Antibody variants against the YjgF-like protein from Penicillium

Target, the Penicillium YjgF-like protein: MSPNFPLRTRGFSSNGPKTLVTSVQTNEAYAPFAHYSQAIKAAGQVWLSGQIPADAEGNLIKGTMAEQTQAIIQNTEAILKASGTGLERVVKVVVYVKDADVMPEFASVYDAAFPHRPARSMVEVSKLPAGVDIQVDFIAVV

Starting antibody Fv, numbered sequentially along each chain: VH: QVQLVQSGAEVKKPGASVKVSCKAFGYDFTDLYIHWVRQAPGQGLEWVGWIYPGDGKTRYAQKFQGRVTMTRDTSISTAYMELSRLRSDDTAVYYCARSVVLNPDLLRSWGQGTMVTVSS VL: DIQMTQSPSSVSASVGDRVTIACQASQVFDGYLNWYQQRPGKAPQLLIYATSLQRSGVPSRFSGSGSGTDFTLTINSLQPEDFATYYCQQFDDGILTFGGGTKLEIK

Predicted complex (target, then binder):
């Protein structure tokens, strides 16, 4: 009996979006607090929810901007790890701040974490979730 | 270390009121929700309501509306639940539990419970 | 208000067994389902949150799943310390509701 070598078979139909879009969850970052996922993986990319300065138990971090930025990076790193990637694979960052004058202190922590210089936008806004002073969006590749 | 410490057991007659306290240690009392949950002997958990100590806002389960009042004293990091017009079926252990403003649904820390007995 | 129906109300099982506990909401709600464990004479403790995330320190034999109105807690390979009462819980529009509980007893 000769073994049948598997042919590169085609005769299938795509199962649709479920097999191409997956949600990411980890207990090393704060839980979602609305109808969203911590991140979504699709098309070789990881799309993170907006990150605010909180610890993994959901306590807000109300210290200096440097401390708040460190908390954001820590949560982001945890979510990226659960996604099978890391900070070095971040390609896009959007920074939302209530006051642009915090940007030098933000940069003092941010720059060391992202030496590859992902594409970045900054926007000054009037309000952010839970009354925080900063929120950051991240997109990474797997 | 986060801890919730409740006042001691109470014995009351029908028609009286009881006020149970819950003192919080180890976090900013104004950045959390305090929930009250009761459990009659041999029965399941029953949510009574919550208070947000930051502004004193409350929400009560419909069953307790009109009989329960939740308050707080931020200077001593203490929340209170007062239940009036007590009946024998109010006999239960009353727990306080905390959640954070970000995740008000997650009762991460619980007090030790306060037994309230209502008998003639 | 959303009603949470747990089944079974009690179950007898042996160490090493697999047990599944169901929780059904009366309607779809905007949030996630949480599970608590209560050992005899103790306060309840958060076990599973966000439907499927284990609280830090919870053994991997506990898993949660579900969506819409139907949720389950599964305990694989029961241990002696797992004999307790389990409650599901939802939170929607400021209102928190527990299921009726499932008492897991040693056979």
């Amino acid at each position: 009996m000769s073994p049948n070598f598997p042919l590169r078979t085609r005769g299938f139909s795509s199962n649709g979006p479920k097999t191409l879009v997956t949600s990411v969850q980890t207990n090393e970052a704060y839980a979602p607090f609305a109808h969203y996922s911590q991140a979504i993986k699709a098309a070789g990319q990881v799309w993170l929810s907006g990150q605010i300065p909180a610890d993994a138990e959901g306590n807000l971090i109300k210290g200096t901007m440097a401390e708040q930025t460190q908390a954001i990076i820590q949560n982001t790193e945890a979510i990226l790890k659960a996604s099978g990637t890391g900070l070095e694979r971040v390609v896009k960052v959007v920074v939302y701040v209530k006051d642009a004058d915090v940007m030098p202190e933000f940069a003092s922590v941010y720059d060391a974490a992202f030496p590859h210089r992902p594409a970045r936008s900054m926007v000054e806004v009037s309000k952010l979730p839970a009354g925080v002073d900063i929120q950051v969006d991240f997109i990474a590749v797997v | 270390q986060v801890q919730l410490v409740q006042s001691g057991a109470e014995v009351k007659k029908p028609g009286a009121s009881v006020k149970v306290s819950c003192k919080a240690f180890g976090y900013d009392f104004t950045d959390l929700y305090i929930h009250w949950v009761r459990q009659a002997p041999g029965q399941g958990l029953e949510w009574v309501g919550w208070i947000y100590p930051g502004d004193g806002k409350t929400r009560y389960a419909q069953k307790f509306q009109g009989r329960v009042t939740m308050t707080r004293d931020t200077s001593i990091s203490t929340a209170y639940m007062e239940l009036s017009r007590l009946r024998s079926d109010d006999t239960a252990v009353y727990y306080c539990a905390r959640s954070v403003v970000l995740n008000p649904d997650l009762l991460r820390s619980w007090g030790q419970g306060t037994m309230v007995t209502v008998s003639s | 208000d959303i009603q949470m129906t747990q089944s079974p109300s009690s179950v007898s099982a042996s160490v090493g067994d697999r047990v599944t506990i169901a929780c059904q909401a009366s309607q779809v709600f905007d949030g996630y389902l949480n599970w608590y464990q209560q050992r005899p004479g103790k306060a309840p403790q958060l076990l599973i949150y966000a439907t499927s995330l284990q609280r830090s320190g919870v053994p991997s034999r506990f898993s949660g799943s579900g969506s819409g109105t139907d949720f389950t807690l599964t305990i694989n390979s029961l241990q002696p310390e797992d004999f307790a009462t389990y409650y599901c819980q939802q939170f929607d529009d400021g209102i928190l509701t527990f299921g009726g509980g499932t008492k897991l007893e040693i056979k």

All structures and binding outcomes here were computed, and none was measured.

1. Heavy-chain Asn103Arg replaced a CDR-H3 residue that hydrogen-bonded to the target backbone at Ala31 and Pro32. The variant was predicted to bind far worse than the starting design and was dropped. It could not be placed on the target with confidence. Arginine was probably too long to make the close backbone bonds of a short amide.

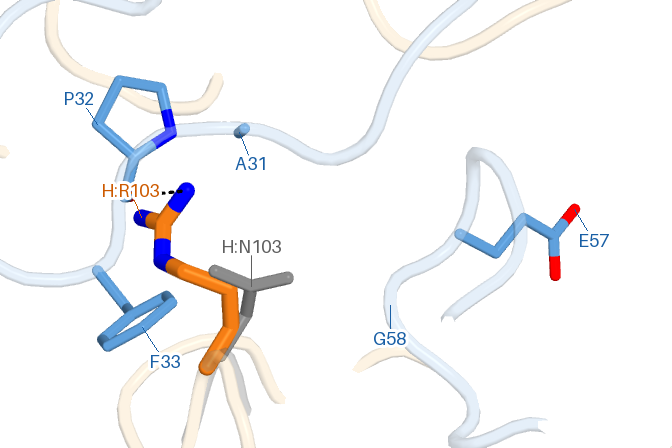
Heavy-chain Asn103Arg, with the old side chain in gray, the new one in orange, and target residues including Ala31, Pro32 and Phe33 in blue. The close-ups each come from a single predicted structure, whose polar contacts are dashed; the text follows the consensus of the predictions, so the two can differ.

2. Heavy-chain Leu102Ile altered the neighboring CDR-H3 residue, which lay against target Tyr30, Phe33, Ile52 and Gly58. It outperformed the starting design in silico and became the best design so far. Isoleucine touched the same residues, while heavy-chain Arg108 lost its hydrogen bond to the backbone of target Glu57. These contacts did not explain the gain, though branching nearer the backbone may have suited this hydrophobic patch.

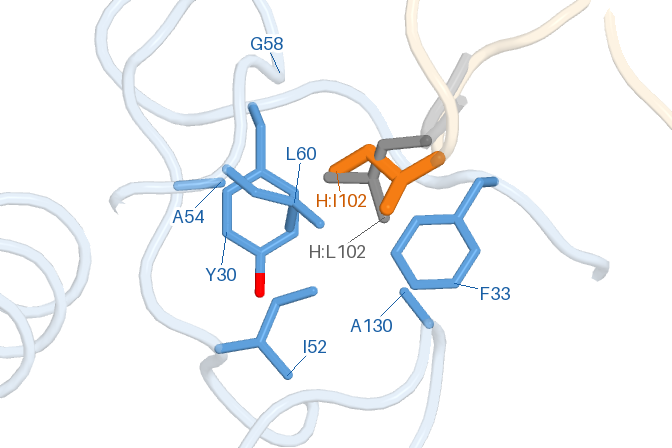
Heavy-chain Leu102Ile among target Tyr30, Phe33, Ile52 and Gly58.

3. Heavy-chain Ile102Val shortened the side chain that met target Tyr30, Phe33, Ile52 and Gly58. Predicted binding was much weaker than for the best design so far, so isoleucine stayed. No reliable bound arrangement emerged. Valine has the same branching with one carbon fewer, which suggested that the patch also needed reach.

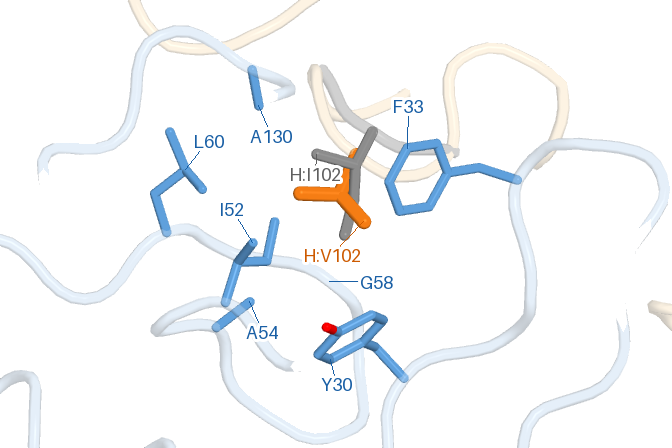
Heavy-chain Ile102Val with target Tyr30, Phe33, Ile52 and Leu60.

4. Light-chain Leu53Asn put an amide in CDR-L2, where leucine rested against target Gln25 and Thr26. The change was predicted to be very harmful and was not kept. The modelled complex was uncertain, but lost nonpolar packing was a plausible cause, since even polar target residues offer carbon surfaces for a leucine to cover.

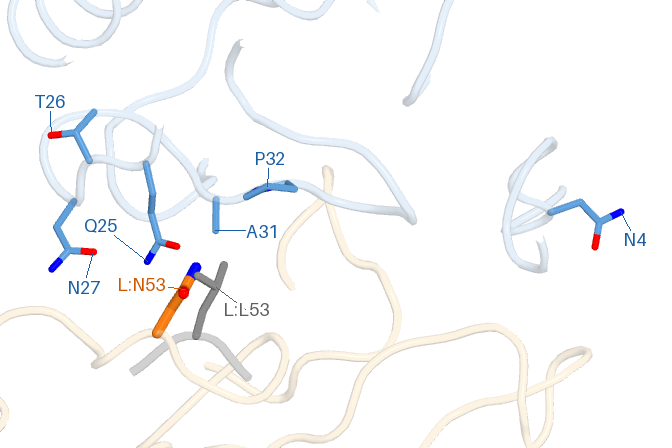
Light-chain Leu53Asn beside target Gln25, Thr26 and Asn27.

5. Light-chain Gly31Phe added a ring at a CDR-L1 position that had no consistent contact with the target. It was predicted to be harmless but no real help, and glycine remained. The ring met target Phe33, and the light-chain Ala50 backbone gained a hydrogen bond to target Gln25, while heavy-chain Val100 lost contact with target Asn59. The gains and the loss may have offset each other.

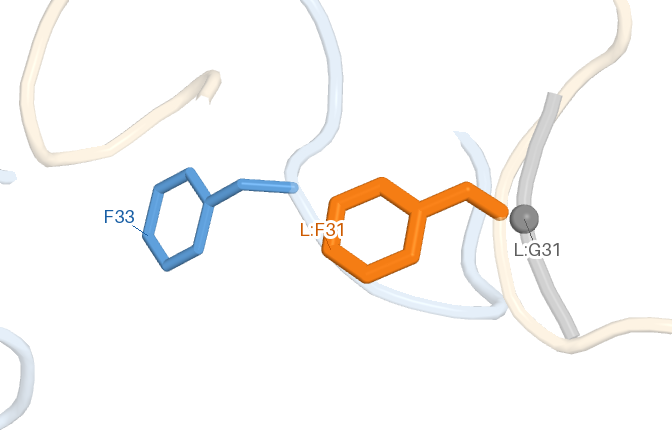
Light-chain Gly31Phe next to target Phe33.

6. Light-chain Gln54Tyr changed a CDR-L2 residue whose backbone hydrogen-bonded to target Asn27. In silico, the variant greatly underperformed the best design so far and was set aside. Its position on the target was unresolved. A backbone bond does not require glutamine as such, so the ring may have crowded or shifted the loop that presented it.

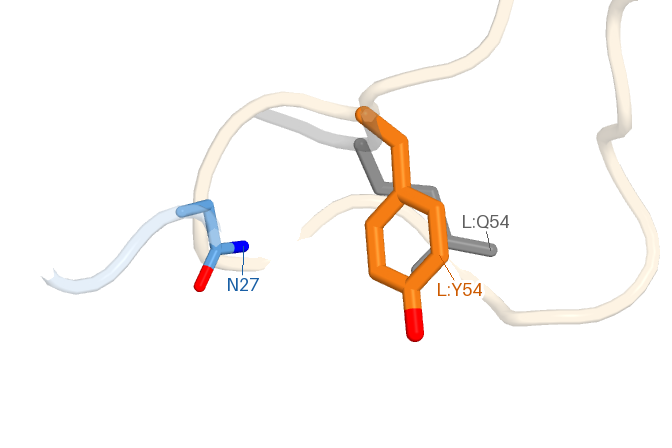
Light-chain Gln54Tyr near target Asn27.

7. Heavy-chain Arg108Met removed the charge from a CDR-H3 residue that leaned on target Glu57. The variant was predicted to bind far more weakly, and arginine was retained. There was no dependable complex to inspect. Methionine is long and flexible but neutral, so the loss may have reflected a need for positive charge near the glutamate.

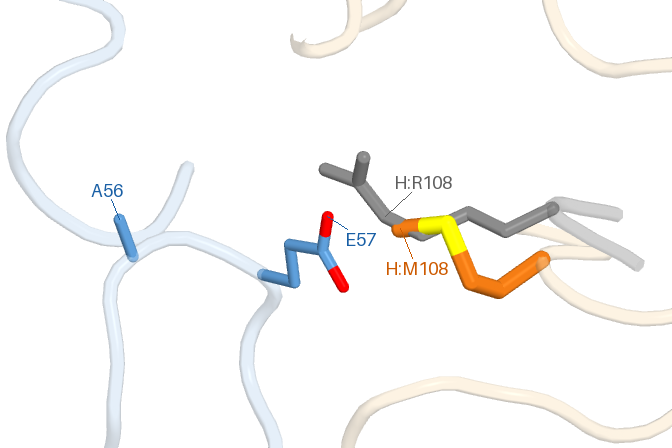
Heavy-chain Arg108Met with target Ala56 and Glu57.

8. Heavy-chain Arg108Tyr exchanged the same arginine beside target Glu57 for an aromatic residue. This was predicted to be strongly harmful, and arginine again stayed. With no trustworthy placement, the cause could only be inferred: a ring and a hydroxyl apparently could not stand in for arginine's charge and shape.

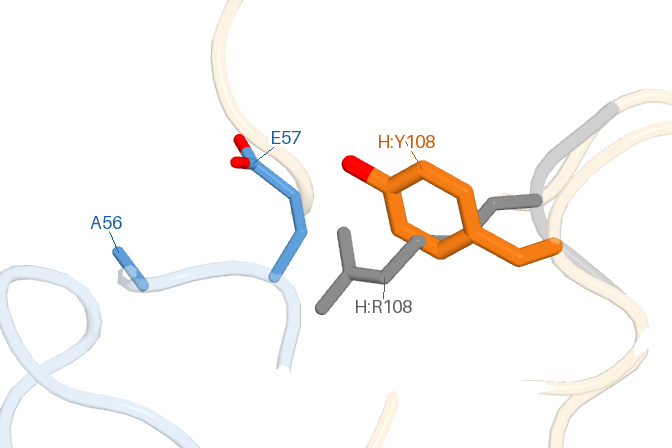
Heavy-chain Arg108Tyr with target Ala56 and Glu57.

9. Heavy-chain Val100Thr swapped a methyl for a hydroxyl in CDR-H3, where valine touched target Gly58 and Asn59. The variant was predicted to bind more tightly and became the best design so far, carrying heavy-chain Ile102 with it. Threonine kept that packing and hydrogen-bonded to the Gly58 backbone, while heavy-chain Arg108 regained its bond to the backbone of target Glu57. The likely benefit was a polar partner for the target loop with little change in shape.

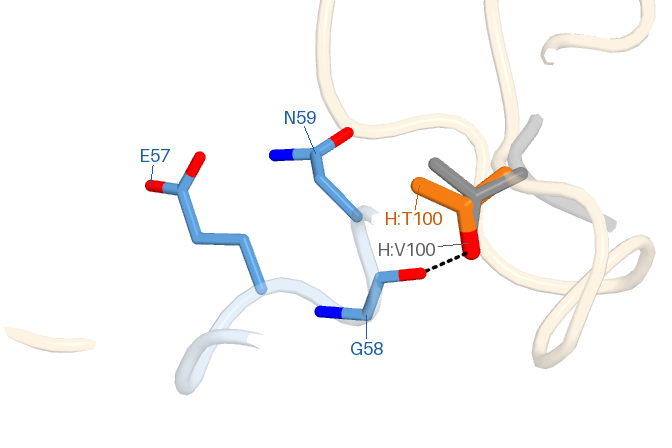
Heavy-chain Val100Thr alongside target Glu57, Gly58 and Asn59.

10. Heavy-chain Ile102Phe enlarged the residue that now contacted target Leu60 as well as Tyr30, Phe33, Ile52 and Gly58. It underperformed the best design so far by a wide margin in silico and was discarded. No convincing binding mode was found. Although hydrophobic, the rigid ring was probably too bulky for the space.

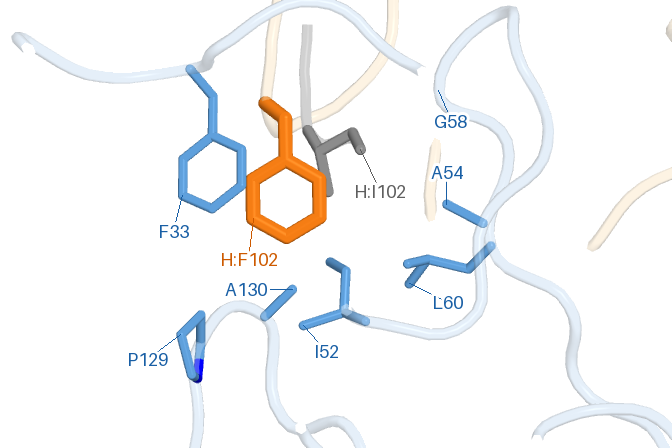
Heavy-chain Ile102Phe among target Phe33, Ile52, Gly58 and Leu60.

11. Heavy-chain Asn103Ile placed a hydrocarbon where asparagine hydrogen-bonded to the backbone of target Ala31. Binding was predicted to be far worse, so asparagine was kept. The antibody's placement was again uncertain. An isoleucine side chain cannot hydrogen-bond, and together with the arginine result this suggested a need for a compact polar residue.

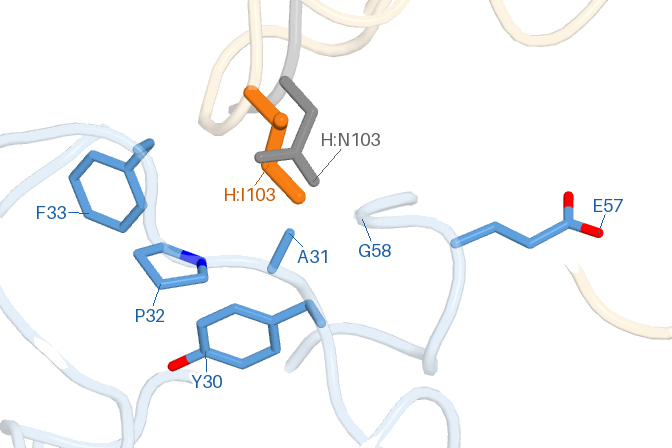
Heavy-chain Asn103Ile near target Ala31, Pro32 and Phe33.

12. Heavy-chain Leu32Tyr changed a CDR-H1 residue that made no persistent target contact. The change was predicted to be helpful and joined heavy-chain Thr100 and Ile102 in the best design so far. Tyrosine both lay against target Asn59 and hydrogen-bonded to it. Heavy-chain Arg98 lost its own bond to that asparagine, and heavy-chain Arg108 lost its bond to the target Glu57 backbone. The tyrosine's contacts apparently outweighed these losses.

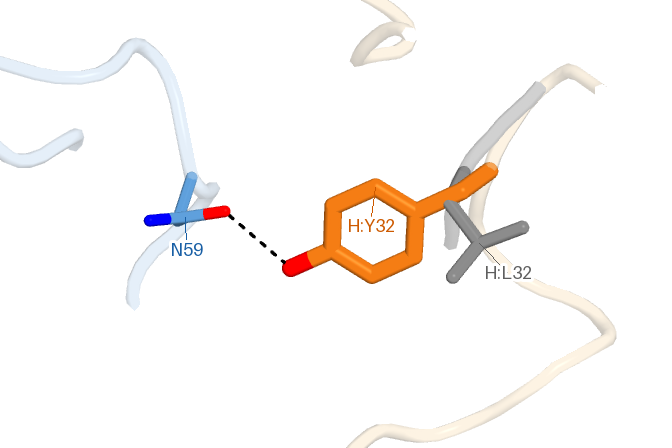
Heavy-chain Leu32Tyr beside target Asn59.

13. Heavy-chain Tyr32Gln put a flexible amide in place of the ring that covered and hydrogen-bonded to target Asn59. The variant was predicted to bind more weakly, and tyrosine stayed. Glutamine kept a hydrogen bond to Asn59 but lost the packing. Heavy-chain Arg98 bonded to that asparagine again, heavy-chain Thr100 touched it, and heavy-chain Val101 met target Leu60. Since these gains did not compensate, the ring's packing probably mattered.

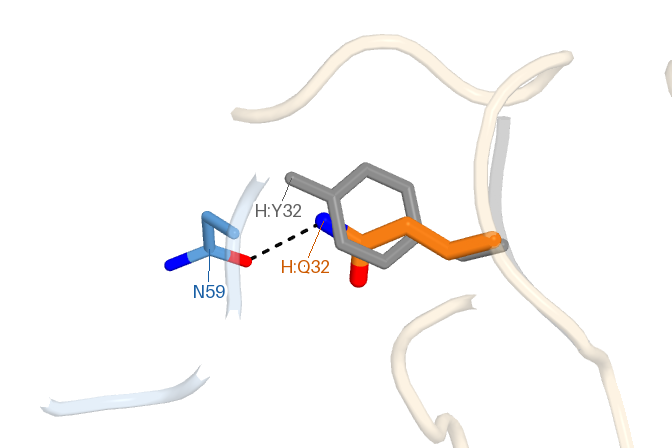
Heavy-chain Tyr32Gln beside target Asn59.

14. Heavy-chain Ile102Arg introduced a charge where isoleucine sat among target Tyr30, Phe33, Ile52, Gly58 and Leu60. It was predicted to bind far worse than the best design so far and was dropped. The complex could not be modelled reliably. Burying a long, charged side chain in this largely nonpolar patch was probably too costly.

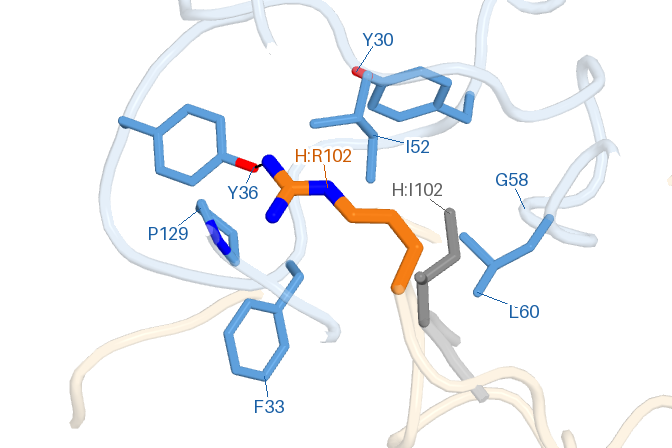
Heavy-chain Ile102Arg among target Tyr30, Phe33, Ile52 and Leu60.

The best design overall combined heavy-chain Leu32Tyr, Val100Thr and Leu102Ile with an unchanged light chain. It was predicted to bind far better than the starting design, and its interface was modelled with confidence.

Final sequence: VH: QVQLVQSGAEVKKPGASVKVSCKAFGYDFTDYYIHWVRQAPGQGLEWVGWIYPGDGKTRYAQKFQGRVTMTRDTSISTAYMELSRLRSDDTAVYYCARSTVINPDLLRSWGQGTMVTVSS VL: DIQMTQSPSSVSASVGDRVTIACQASQVFDGYLNWYQQRPGKAPQLLIYATSLQRSGVPSRFSGSGSGTDFTLTINSLQPEDFATYYCQQFDDGILTFGGGTKLEIK

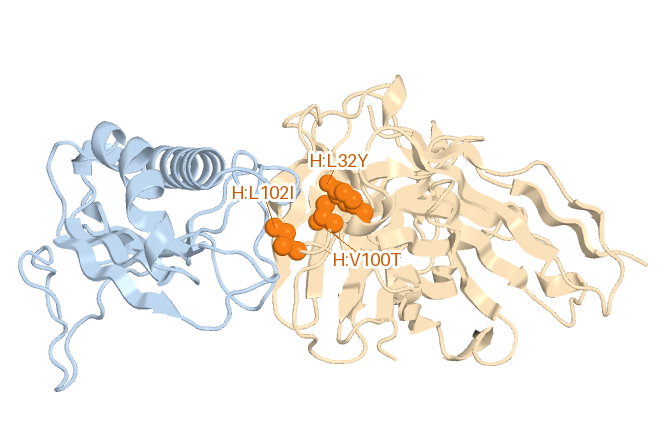
The whole final complex, with the target in pale blue, the antibody in pale orange, and heavy-chain Tyr32, Thr100 and Ile102 as orange spheres.

On this site of target loops, the predictions favored a closely fitted CDR-H3. Heavy-chain position 102 called for a medium-sized aliphatic side chain, preferably isoleucine, against target Tyr30, Phe33, Ile52, Gly58 and Leu60. Around it, they favored small polar residues that bonded to the target backbone: heavy-chain Thr100 at Gly58 and heavy-chain Asn103 at Ala31. They also preferred heavy-chain Arg108 beside target Glu57, and heavy-chain Tyr32, offering both ring and hydroxyl, at target Asn59.

Light-chain Leu53 and Gln54 were favored along target Gln25 to Asn27, though each faced only one alternative. Other contacts in the final model went untested, including the salt bridge from heavy-chain Asp31 to target Lys62, light-chain Tyr32 at target Pro32 and Tyr36, light-chain Tyr49 at target Ala31, and light-chain Ala50 and Ser52 at target Gln25.

In the heavy chain, the predictions argued against a smaller, aromatic or positively charged residue at 102, a long or nonpolar one at 103, a neutral one at 108, and giving up the ring at 32. In the light chain, they argued against a small amide at 53 and a bulky ring at 54.